The target was the cell division protein ZapA from an Acidobacteriota bacterium, a partner of the division protein FtsZ. The binder was a nanobody of 122 residues, which meets its target mainly through three loops, here called the first, second and third binding loops. Residues are numbered sequentially along each chain, not by an antibody scheme.

Target sequence: MTKTRDADIVTVEVFGGQYPVRSNLNAAYVKRIAEYVDRKMHAAADQMRGGDTVRIAVLTALNIADEHFRLLDARASGSDARRLTLELEELIDSALDSPPPSAPKPPKPAQPA

Starting nanobody sequence: QVQLQESGGGLVQPGGSLRLSCSASGSISGFRSMGWYRQALGKQRELVANITSLGSTKYIDSVKGRFTISRDNAKNMVYLQMNSLKPEDTAVYFCNADPGITLADDPPGDYWGQGTQVTVSS

Here is the predicted structure of the unmutated complex.
Amino acid sequence: MTKTRDADIVTVEVFGGQYPVRSNLNAAYVKRIAEYVDRKMHAAADQMRGGDTVRIAVLTALNIADEHFRLLDARASGSDARRLTLELEELIDSALDSPPPSAPKPPKPAQPA
Amino acid sequence: QVQLQESGGGLVQPGGSLRLSCSASGSISGFRSMGWYRQALGKQRELVANITSLGSTKYIDSVKGRFTISRDNAKNMVYLQMNSLKPEDTAVYFCNADPGITLADDPPGDYWGQGTQVTVSS
């Protein structure tokens, strides 16, 4: 059970529980994610007539997924703005006379189990 | 449940400014969005401005550049700064909080304030 690096573990607090999580993401960013989920879970709990933590977590996940799909739909609707942004990036790249910047790196692939 | 209370309405001359405040009795940081709606006499209630939990804002065209919505999660407040007011802005303004997806056996719908009157006339 030896972990490769303890620096890859961040303990976050969500809805009164503590969760040591491992990732190659920045620790402050992971805590920001946890804080956001915690706020959503408290809001869900306040709006429910009753329910256990599992129902609260599921409702929270649904609302976060709704936000995610709304953001994707908004980006698809803004195709002209995206096209103009790409044109500006090309202009900046040629003005710098350097290799084009890579697309943002994808998140590191999930490590093999 | 969260209760919303508006304040800051009143009578103002054309070209004037007002700042509406919406105080929530609980945390607003978890709502999907909050917003301001208005209802002029004889008209249907219409969206004026909306701000999501992530800070993204939307406005109807007739108020763009004149109105600004903002939120203060620490104080559980939402604001509408209204500048360059016109007589057609005269209405009752309502604060709204959209909880997002809720369970079917919970109370349905958004949270609404009682409204605050804004009157723009000389």

The starting design had no dependable placement on the target, so none of its contacts could be described. No binding was measured: the structures and the effects reported here were all computed by a structure prediction model. Each trial was compared with the best design so far, and its replacements were carried forward only if the prediction improved.

### Trial 1: position 111

The replacement was tyrosine 111 to phenylalanine, near the end of the third binding loop. What the tyrosine touched was unknown, because the starting design had no reliable placement.

The replacement was predicted to boost binding, and it was carried forward. The nanobody now had a placement that could be read, yet Phe111 itself made no steady contact with the target. The change removed only a hydroxyl group, and the contacts do not explain the gain.

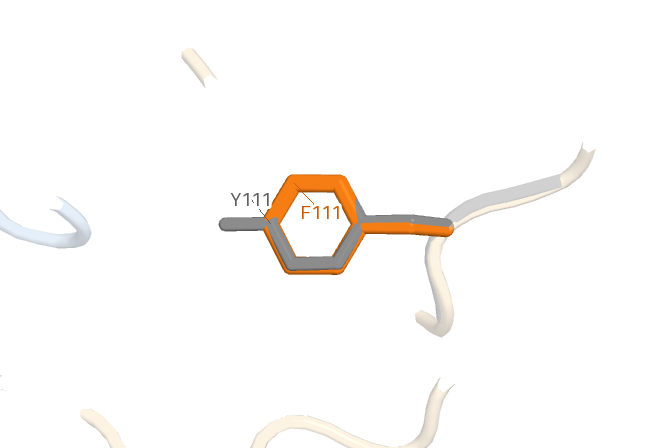
Tyrosine 111 to phenylalanine, with the old side chain in gray and the new one in orange; target residues would be blue, but none is close enough to be drawn. Here and below, any dashes link polar atoms that lie close in one sampled model; the discussion ignores those that don't recur across predictions.

### Trial 2: position 105

The replacement was aspartate 105 to glycine, in the third binding loop. In the best design so far, Asp105 formed a salt bridge with target Arg55, which lies on a helix.

Predicted binding was weaker, and Asp105 was kept. The variant had no reliable placement, so no new contacts could be read. Glycine has no side chain to carry a charge, and losing the partner for Arg55 probably contributed.

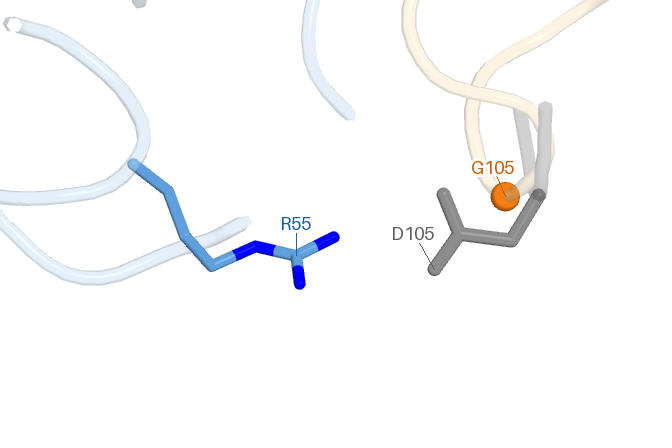
Aspartate 105 to glycine, with the variant laid onto the earlier design's pose and target Arg55 shown.

### Trial 3: positions 30, 31, 32 and 101

Four replacements were made together: glycine 30 to proline, phenylalanine 31 to proline, arginine 32 to glutamate, and isoleucine 101 to phenylalanine. The first three lie in the first binding loop. There, Gly30 lightly touched target Lys40, Ala43 and Gln47, and Phe31 rested against Gln47. Arg32 formed a salt bridge with Asp66 while also lying against Arg70, a residue of like charge. In the third loop, Ile101 packed against Leu62 and Asn63, and its backbone hydrogen-bonded to Asn63.

The set was predicted to be severely damaging and was not kept. No reliable placement remained. Glutamate at 32 would bring a negative charge towards Asp66, a likely source of repulsion, but the four effects cannot be separated.

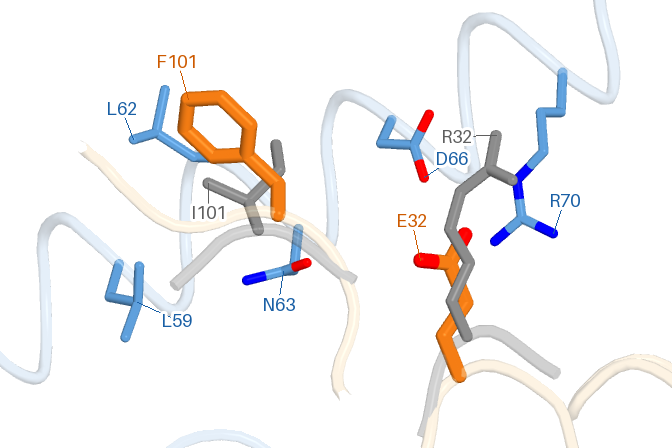
Isoleucine 101 to phenylalanine and arginine 32 to glutamate, with the variant laid onto the earlier design's pose near target Leu59, Leu62, Asn63, Asp66 and Arg70.

### Trial 4: positions 29, 30, 31 and 58

This trial combined serine 29 to glutamate, glycine 30 to glutamine, phenylalanine 31 to tyrosine, and lysine 58 to methionine. The backbone of Ser29 hydrogen-bonded to target Lys40. Gly30 made its light contacts with Lys40, Ala43 and Gln47, and Phe31 lay against Gln47. Lys58, in the second binding loop, had no steady contact.

The set was predicted to be tolerated, with essentially no change, and the best design so far stayed in place. Glu29 and Met58 made no steady contact. Gln30 lightly touched Ala43, Asp46 and Gln47, while Tyr31 kept only a slight contact with Gln47. The nanobody shifted, and Ile101 gained packing against Leu59. That gain may have offset the weaker contacts in the first loop.

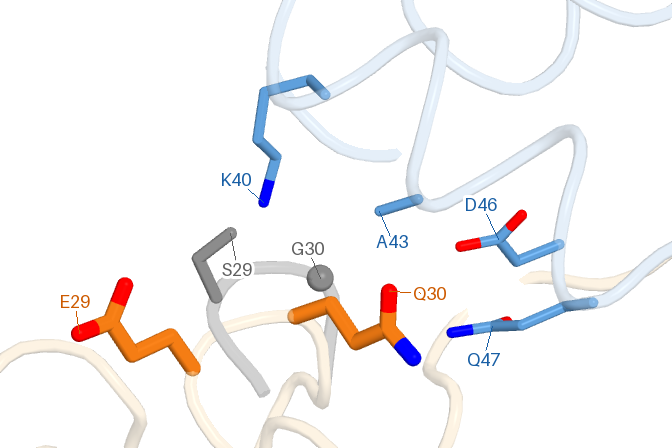
Glycine 30 to glutamine and serine 29 to glutamate, near target Lys40, Ala43, Asp46 and Gln47.

### Trial 5: positions 31, 53, 101 and 103

The replacements were phenylalanine 31 to serine, serine 53 to glutamine, isoleucine 101 to tyrosine, and leucine 103 to glutamate. Phe31 lay against target Gln47, and Ser53, in the second loop, lightly touched Glu67 and Arg70. Ile101 packed against Leu62 and Asn63, with its backbone hydrogen bond to Asn63. Leu103 packed against Leu59.

A large predicted loss followed, and none of the four was kept. The variant had no reliable placement. A charged glutamate is a poor match for the greasy Leu59 and may have contributed, though the trial does not isolate it.

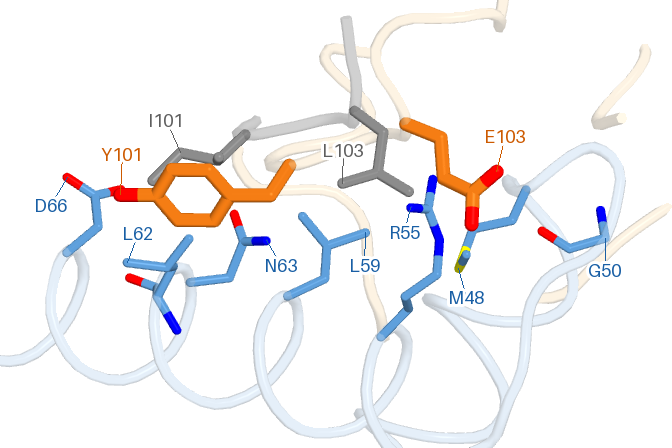
Isoleucine 101 to tyrosine and leucine 103 to glutamate, with the variant laid onto the earlier design's pose near target Met48, Arg55, Leu59, Leu62 and Asn63.

### Trial 6: position 102

The replacement was threonine 102 to valine, in the third loop. Thr102 had only a slight contact with target Leu59.

Predicted binding was stronger, and Val102 was carried forward. It touched Leu59 and Gln47, both lightly. The nanobody also shifted: Leu54 in the second loop came to pack against Arg70, while Pro107 lost its contact with Arg49. Valine is less polar than threonine and so may suit the surroundings of Leu59 better, but its own contacts were too slight to account clearly for the gain.

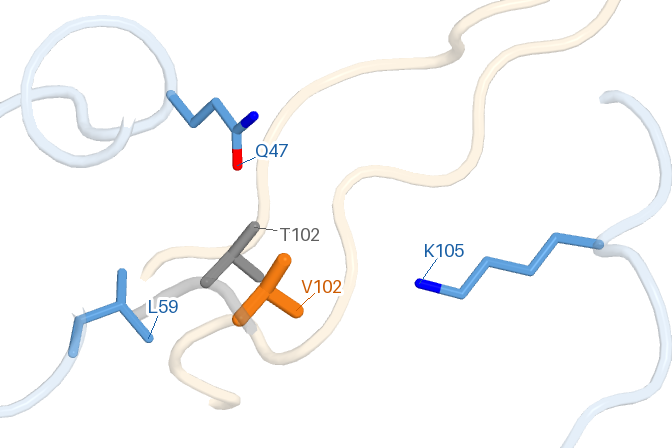
Threonine 102 to valine, with the old binder laid onto the new pose near target Gln47 and Leu59.

### Trial 7: position 105

Position 105 was tried again, this time as aspartate 105 to serine. Asp105 still held its salt bridge with target Arg55.

The replacement was predicted to diminish binding greatly, and the aspartate stayed. Ser105 made only a light contact with Arg49. The nanobody shifted, losing the packing of Leu54 against Arg70 and of Leu103 against Arg55. Serine is polar but uncharged, so it could not replace the salt bridge, which probably explains part of the loss.

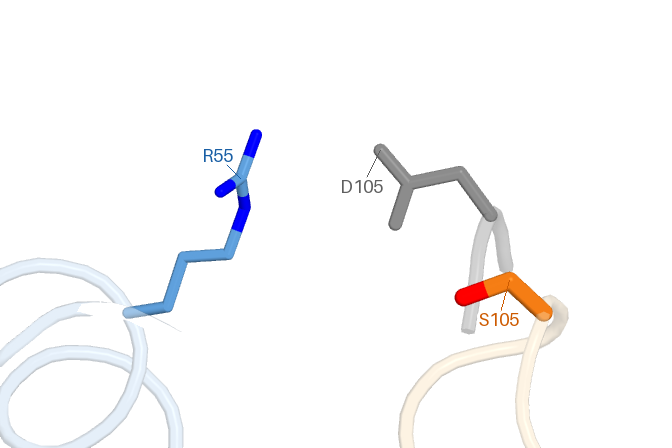
Aspartate 105 to serine, near target Arg55.

### Trial 8: positions 99 and 103

Two replacements in the third loop were made together: proline 99 to phenylalanine and leucine 103 to tryptophan. Pro99 lightly touched target Gln47 and Asn63. Leu103 packed against Met48, Arg55 and Leu59.

The pair was predicted to be advantageous and was carried forward. Phe99 packed against Ala43, Ala44 and Gln47. Trp103 kept the contacts of the leucine and added Val58 and Leu62. With a shift of the nanobody, Gly30 gained a backbone hydrogen bond to Lys40, Ile101 packed against Asn63, and Asp106 packed against Met48, while Leu54 lost Arg70. Larger aromatic side chains probably covered more of this largely nonpolar surface, but the trial does not divide the gain between them.

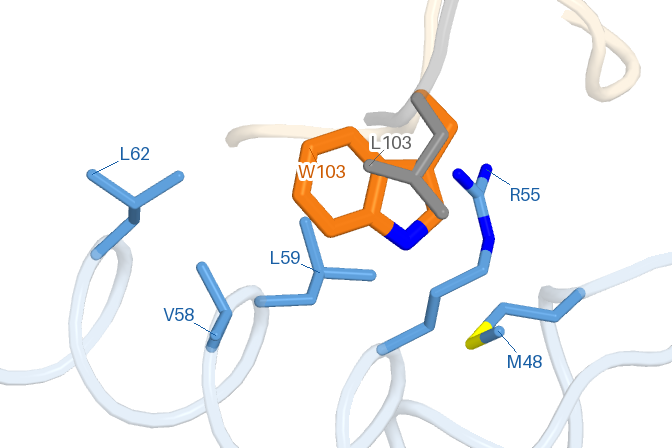
Leucine 103 to tryptophan, near target Met48, Arg55, Val58, Leu59 and Leu62.

### Trial 9: positions 99 and 107

The replacements were phenylalanine 99 to arginine and proline 107 to leucine, both in the third loop. Phe99 packed against target Ala43, Ala44 and Gln47, and Pro107 against Arg49.

The result was a predicted loss, so Phe99 and Pro107 remained. Arg99 packed against Gln47 and hydrogen-bonded to both its side chain and its backbone, but the alanine contacts were gone. Leu107 made no steady contact. Elsewhere, the Gly30 bond to Lys40, the Ile101 contact with Leu59 and the Trp103 contact with Leu62 disappeared. A charged side chain probably suits the two alanines less well than phenylalanine, although the change at 107 may also have mattered.

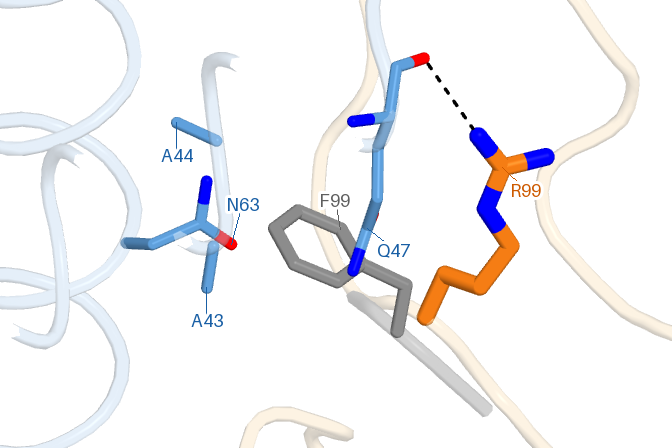
Phenylalanine 99 to arginine, near target Ala43, Ala44, Gln47 and Asn63.

### Trial 10: positions 29, 30, 53 and 56

Four replacements were combined: serine 29 to glutamate and glycine 30 to asparagine in the first loop, and serine 53 to asparagine and serine 56 to tyrosine in the second. Ser29 and Ser56 had no steady contact. Gly30 made a backbone hydrogen bond to target Lys40, and Ser53 hydrogen-bonded to Glu67.

Together they were predicted to boost binding, and all four were carried forward. Glu29 formed a salt bridge with Arg39, and Asn30 hydrogen-bonded to the same arginine while packing against Ala43. Asn53 hydrogen-bonded to Glu67 and Arg70, and Tyr56 packed against Ala74. Leu54 regained Arg70, Trp103 gained a hydrogen bond to the backbone of Arg55, and the backbone of Asp105 gained one to Arg49. The opposite charges of Glu29 and Arg39 are a plausible contributor, but no single replacement can be credited.

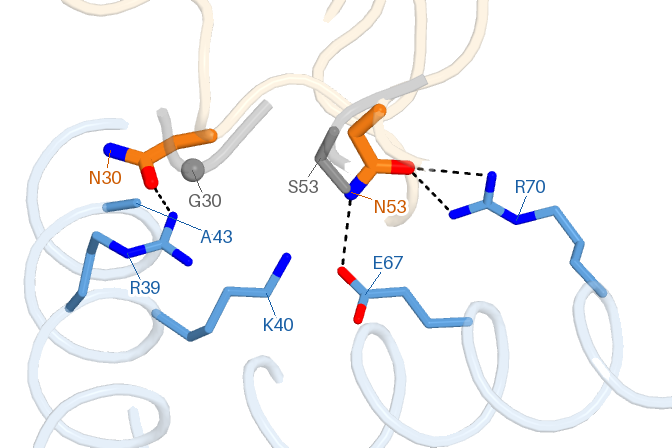
Glycine 30 to asparagine and serine 53 to asparagine, near target Arg39, Lys40, Ala43, Glu67 and Arg70.

### Trial 11: position 56

The replacement was tyrosine 56 to glycine, in the second loop. Tyr56 packed against target Ala74.

Predicted binding was essentially unchanged, and the tyrosine stayed. Gly56 had no steady contact, while Leu54 gained packing against Glu67. The contact with Ala74, a small residue, therefore seems to have counted for little.

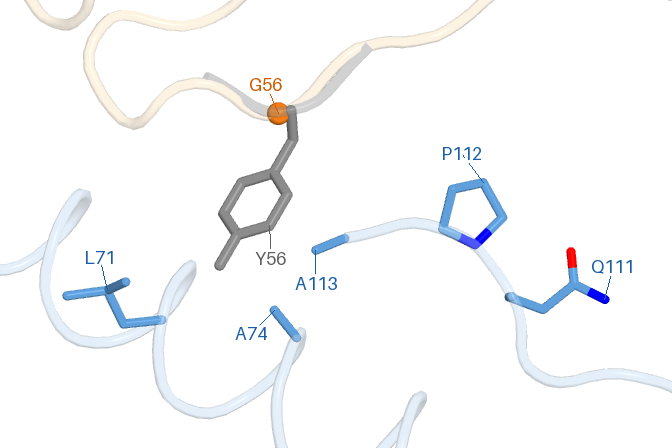
Tyrosine 56 to glycine, near target Leu71 and Ala74.

### Trial 12: position 103

The replacement was tryptophan 103 to leucine. Trp103 packed against target Met48, Arg55, Val58, Leu59 and Leu62, and its side chain hydrogen-bonded to the backbone of Arg55.

Predicted binding was weaker, and the tryptophan was retained. Leu103 packed only against Arg55 and Leu59. The smaller side chain probably left part of the nonpolar surface uncovered, and it could not form the hydrogen bond.

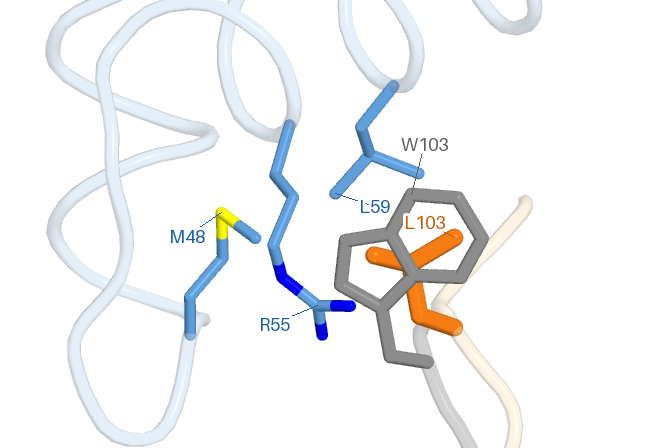
Tryptophan 103 to leucine, with the old binder laid onto the new pose near target Met48, Arg55 and Leu59.

### Trial 13: position 53

The replacement was asparagine 53 to aspartate, in the second loop. Asn53 hydrogen-bonded to target Glu67 and Arg70.

This was predicted to be tolerated, with no real change, and the asparagine stayed. Asp53 formed a salt bridge with Arg70 but no longer bonded to Glu67, while Leu54 gained packing against Glu67. The attraction to Arg70 may have balanced the loss at the negatively charged Glu67.

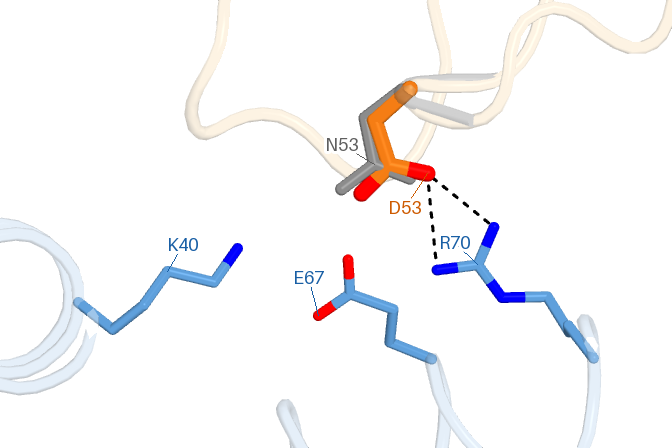
Asparagine 53 to aspartate, near target Lys40, Glu67 and Arg70.

### Trial 14: positions 31 and 54

The replacements were phenylalanine 31 to glycine and leucine 54 to methionine. Phe31 lightly touched target Gln47, and Leu54 packed against Arg70 and Leu71.

The pair was predicted to diminish binding and was not kept. Gly31 lightly touched Lys40, and Met54 had no steady contact. The backbone of Arg32 gained a hydrogen bond to Arg70, and Tyr56 packed against Leu71, but Glu29 and Asn30 both lost their contacts with Arg39. The lost contacts fit the weaker prediction, but the trial cannot say which replacement caused them.

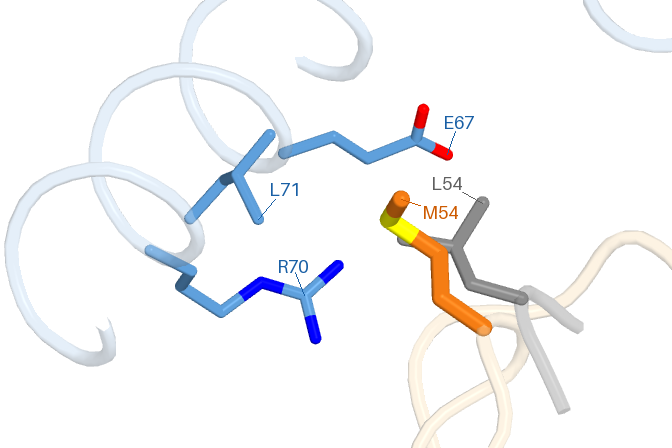
Leucine 54 to methionine, near target Glu67, Arg70 and Leu71.

### Trial 15: position 101

The replacement was isoleucine 101 to threonine, in the third loop. Ile101 packed against target Leu59, Leu62 and Asn63, and its backbone hydrogen-bonded to Asn63.

A large predicted loss resulted, and the isoleucine stayed. Thr101 kept the backbone hydrogen bond but lost the packing. The nanobody shifted, and the contacts of Glu29 with Arg39 and of Asn53 with Arg70 were lost as well. Threonine is more polar than isoleucine and probably suits the two leucines less well.

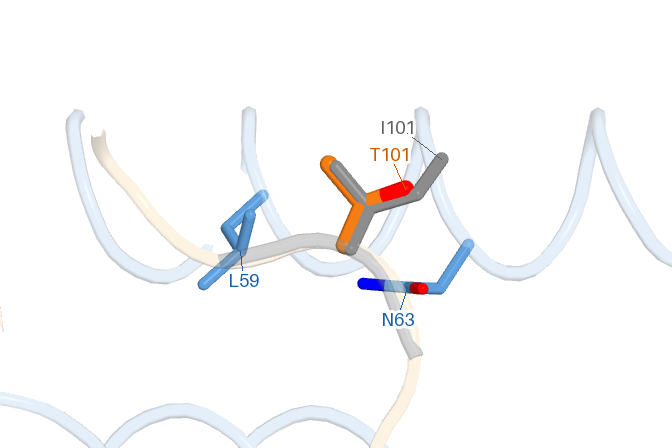
Isoleucine 101 to threonine, with the old binder laid onto the new pose near target Leu59 and Asn63.

### Trial 16: positions 30, 56, 57 and 105

The replacements were asparagine 30 to alanine, tyrosine 56 to histidine, threonine 57 to serine, and aspartate 105 to glycine. Asn30 hydrogen-bonded to target Arg39 and packed against Ala43, and Tyr56 packed against Ala74. Thr57 had no steady contact. Asp105 held its salt bridge with Arg55 and its backbone hydrogen bond to Arg49.

Predicted binding stayed about level, and none of the four was carried forward. Ala30 lightly touched Lys40 and Ala43, while the other three new residues made no steady contact. The nanobody shifted, and Asp106 lost its hydrogen bond to the backbone of Arg49. The contacts do not explain why so many losses cost so little.

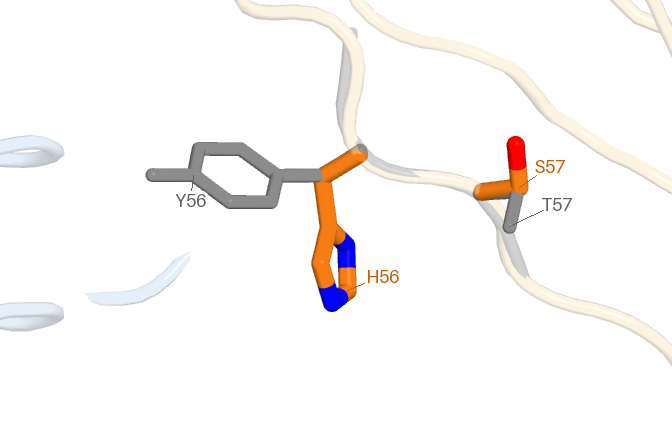
Tyrosine 56 to histidine and threonine 57 to serine, with the old binder laid onto the new pose; no target residue is close enough to be drawn.

### The final design and what the target favors

The best design overall was the one from trial 10, and its predicted binding was far stronger than that of the starting design.

Final nanobody sequence: QVQLQESGGGLVQPGGSLRLSCSASGSIENFRSMGWYRQALGKQRELVANITNLGYTKYIDSVKGRFTISRDNAKNMVYLQMNSLKPEDTAVYFCNADFGIVWADDPPGDFWGQGTQVTVSS

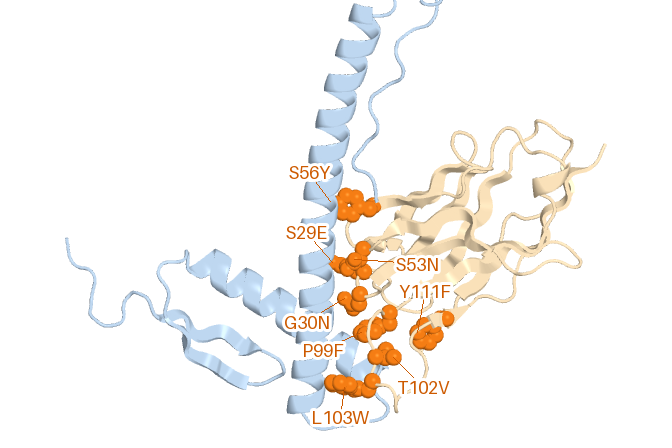
The whole final complex, with the target in pale blue, the binder in pale orange, and the side chains that differ from the start as orange spheres.

The predictions favor a binder whose third loop covers the nonpolar patch around target Leu59 and Leu62. Position 101 wants isoleucine: threonine alone was severely damaging, and phenylalanine and tyrosine both appeared in sets that failed badly. Position 103 wants a large aromatic side chain, with tryptophan predicted to be better than leucine. Phenylalanine at 99 suits Ala43 and Ala44, and arginine there looked worse, though it was tested alongside a change at 107.

Around this patch, charge matters. Arg32 pairs with target Asp66, and Glu29 with Arg39, but neither pairing was tested alone. Aspartate at 105 pairs with Arg55. Replacing it alone was costly in earlier designs, yet glycine was tolerated in the last trial's set, so its importance may depend on the rest of the interface.

The second loop appears more forgiving. Asparagine and aspartate served equally well at 53, and tyrosine at 56 could be lost at no predicted cost. Leucine at 54 lies against Arg70 and Leu71 and is a sensible residue to keep, although methionine was tested only together with a change at 31.

The predictions advise against shrinking the side chain at 103, making position 101 more polar, or placing a negative charge at 103 against the leucines. The last of these rests on a combined trial and is less certain. The gains from phenylalanine at 111 and valine at 102 are worth keeping, but their contacts offer little explanation and no general rule.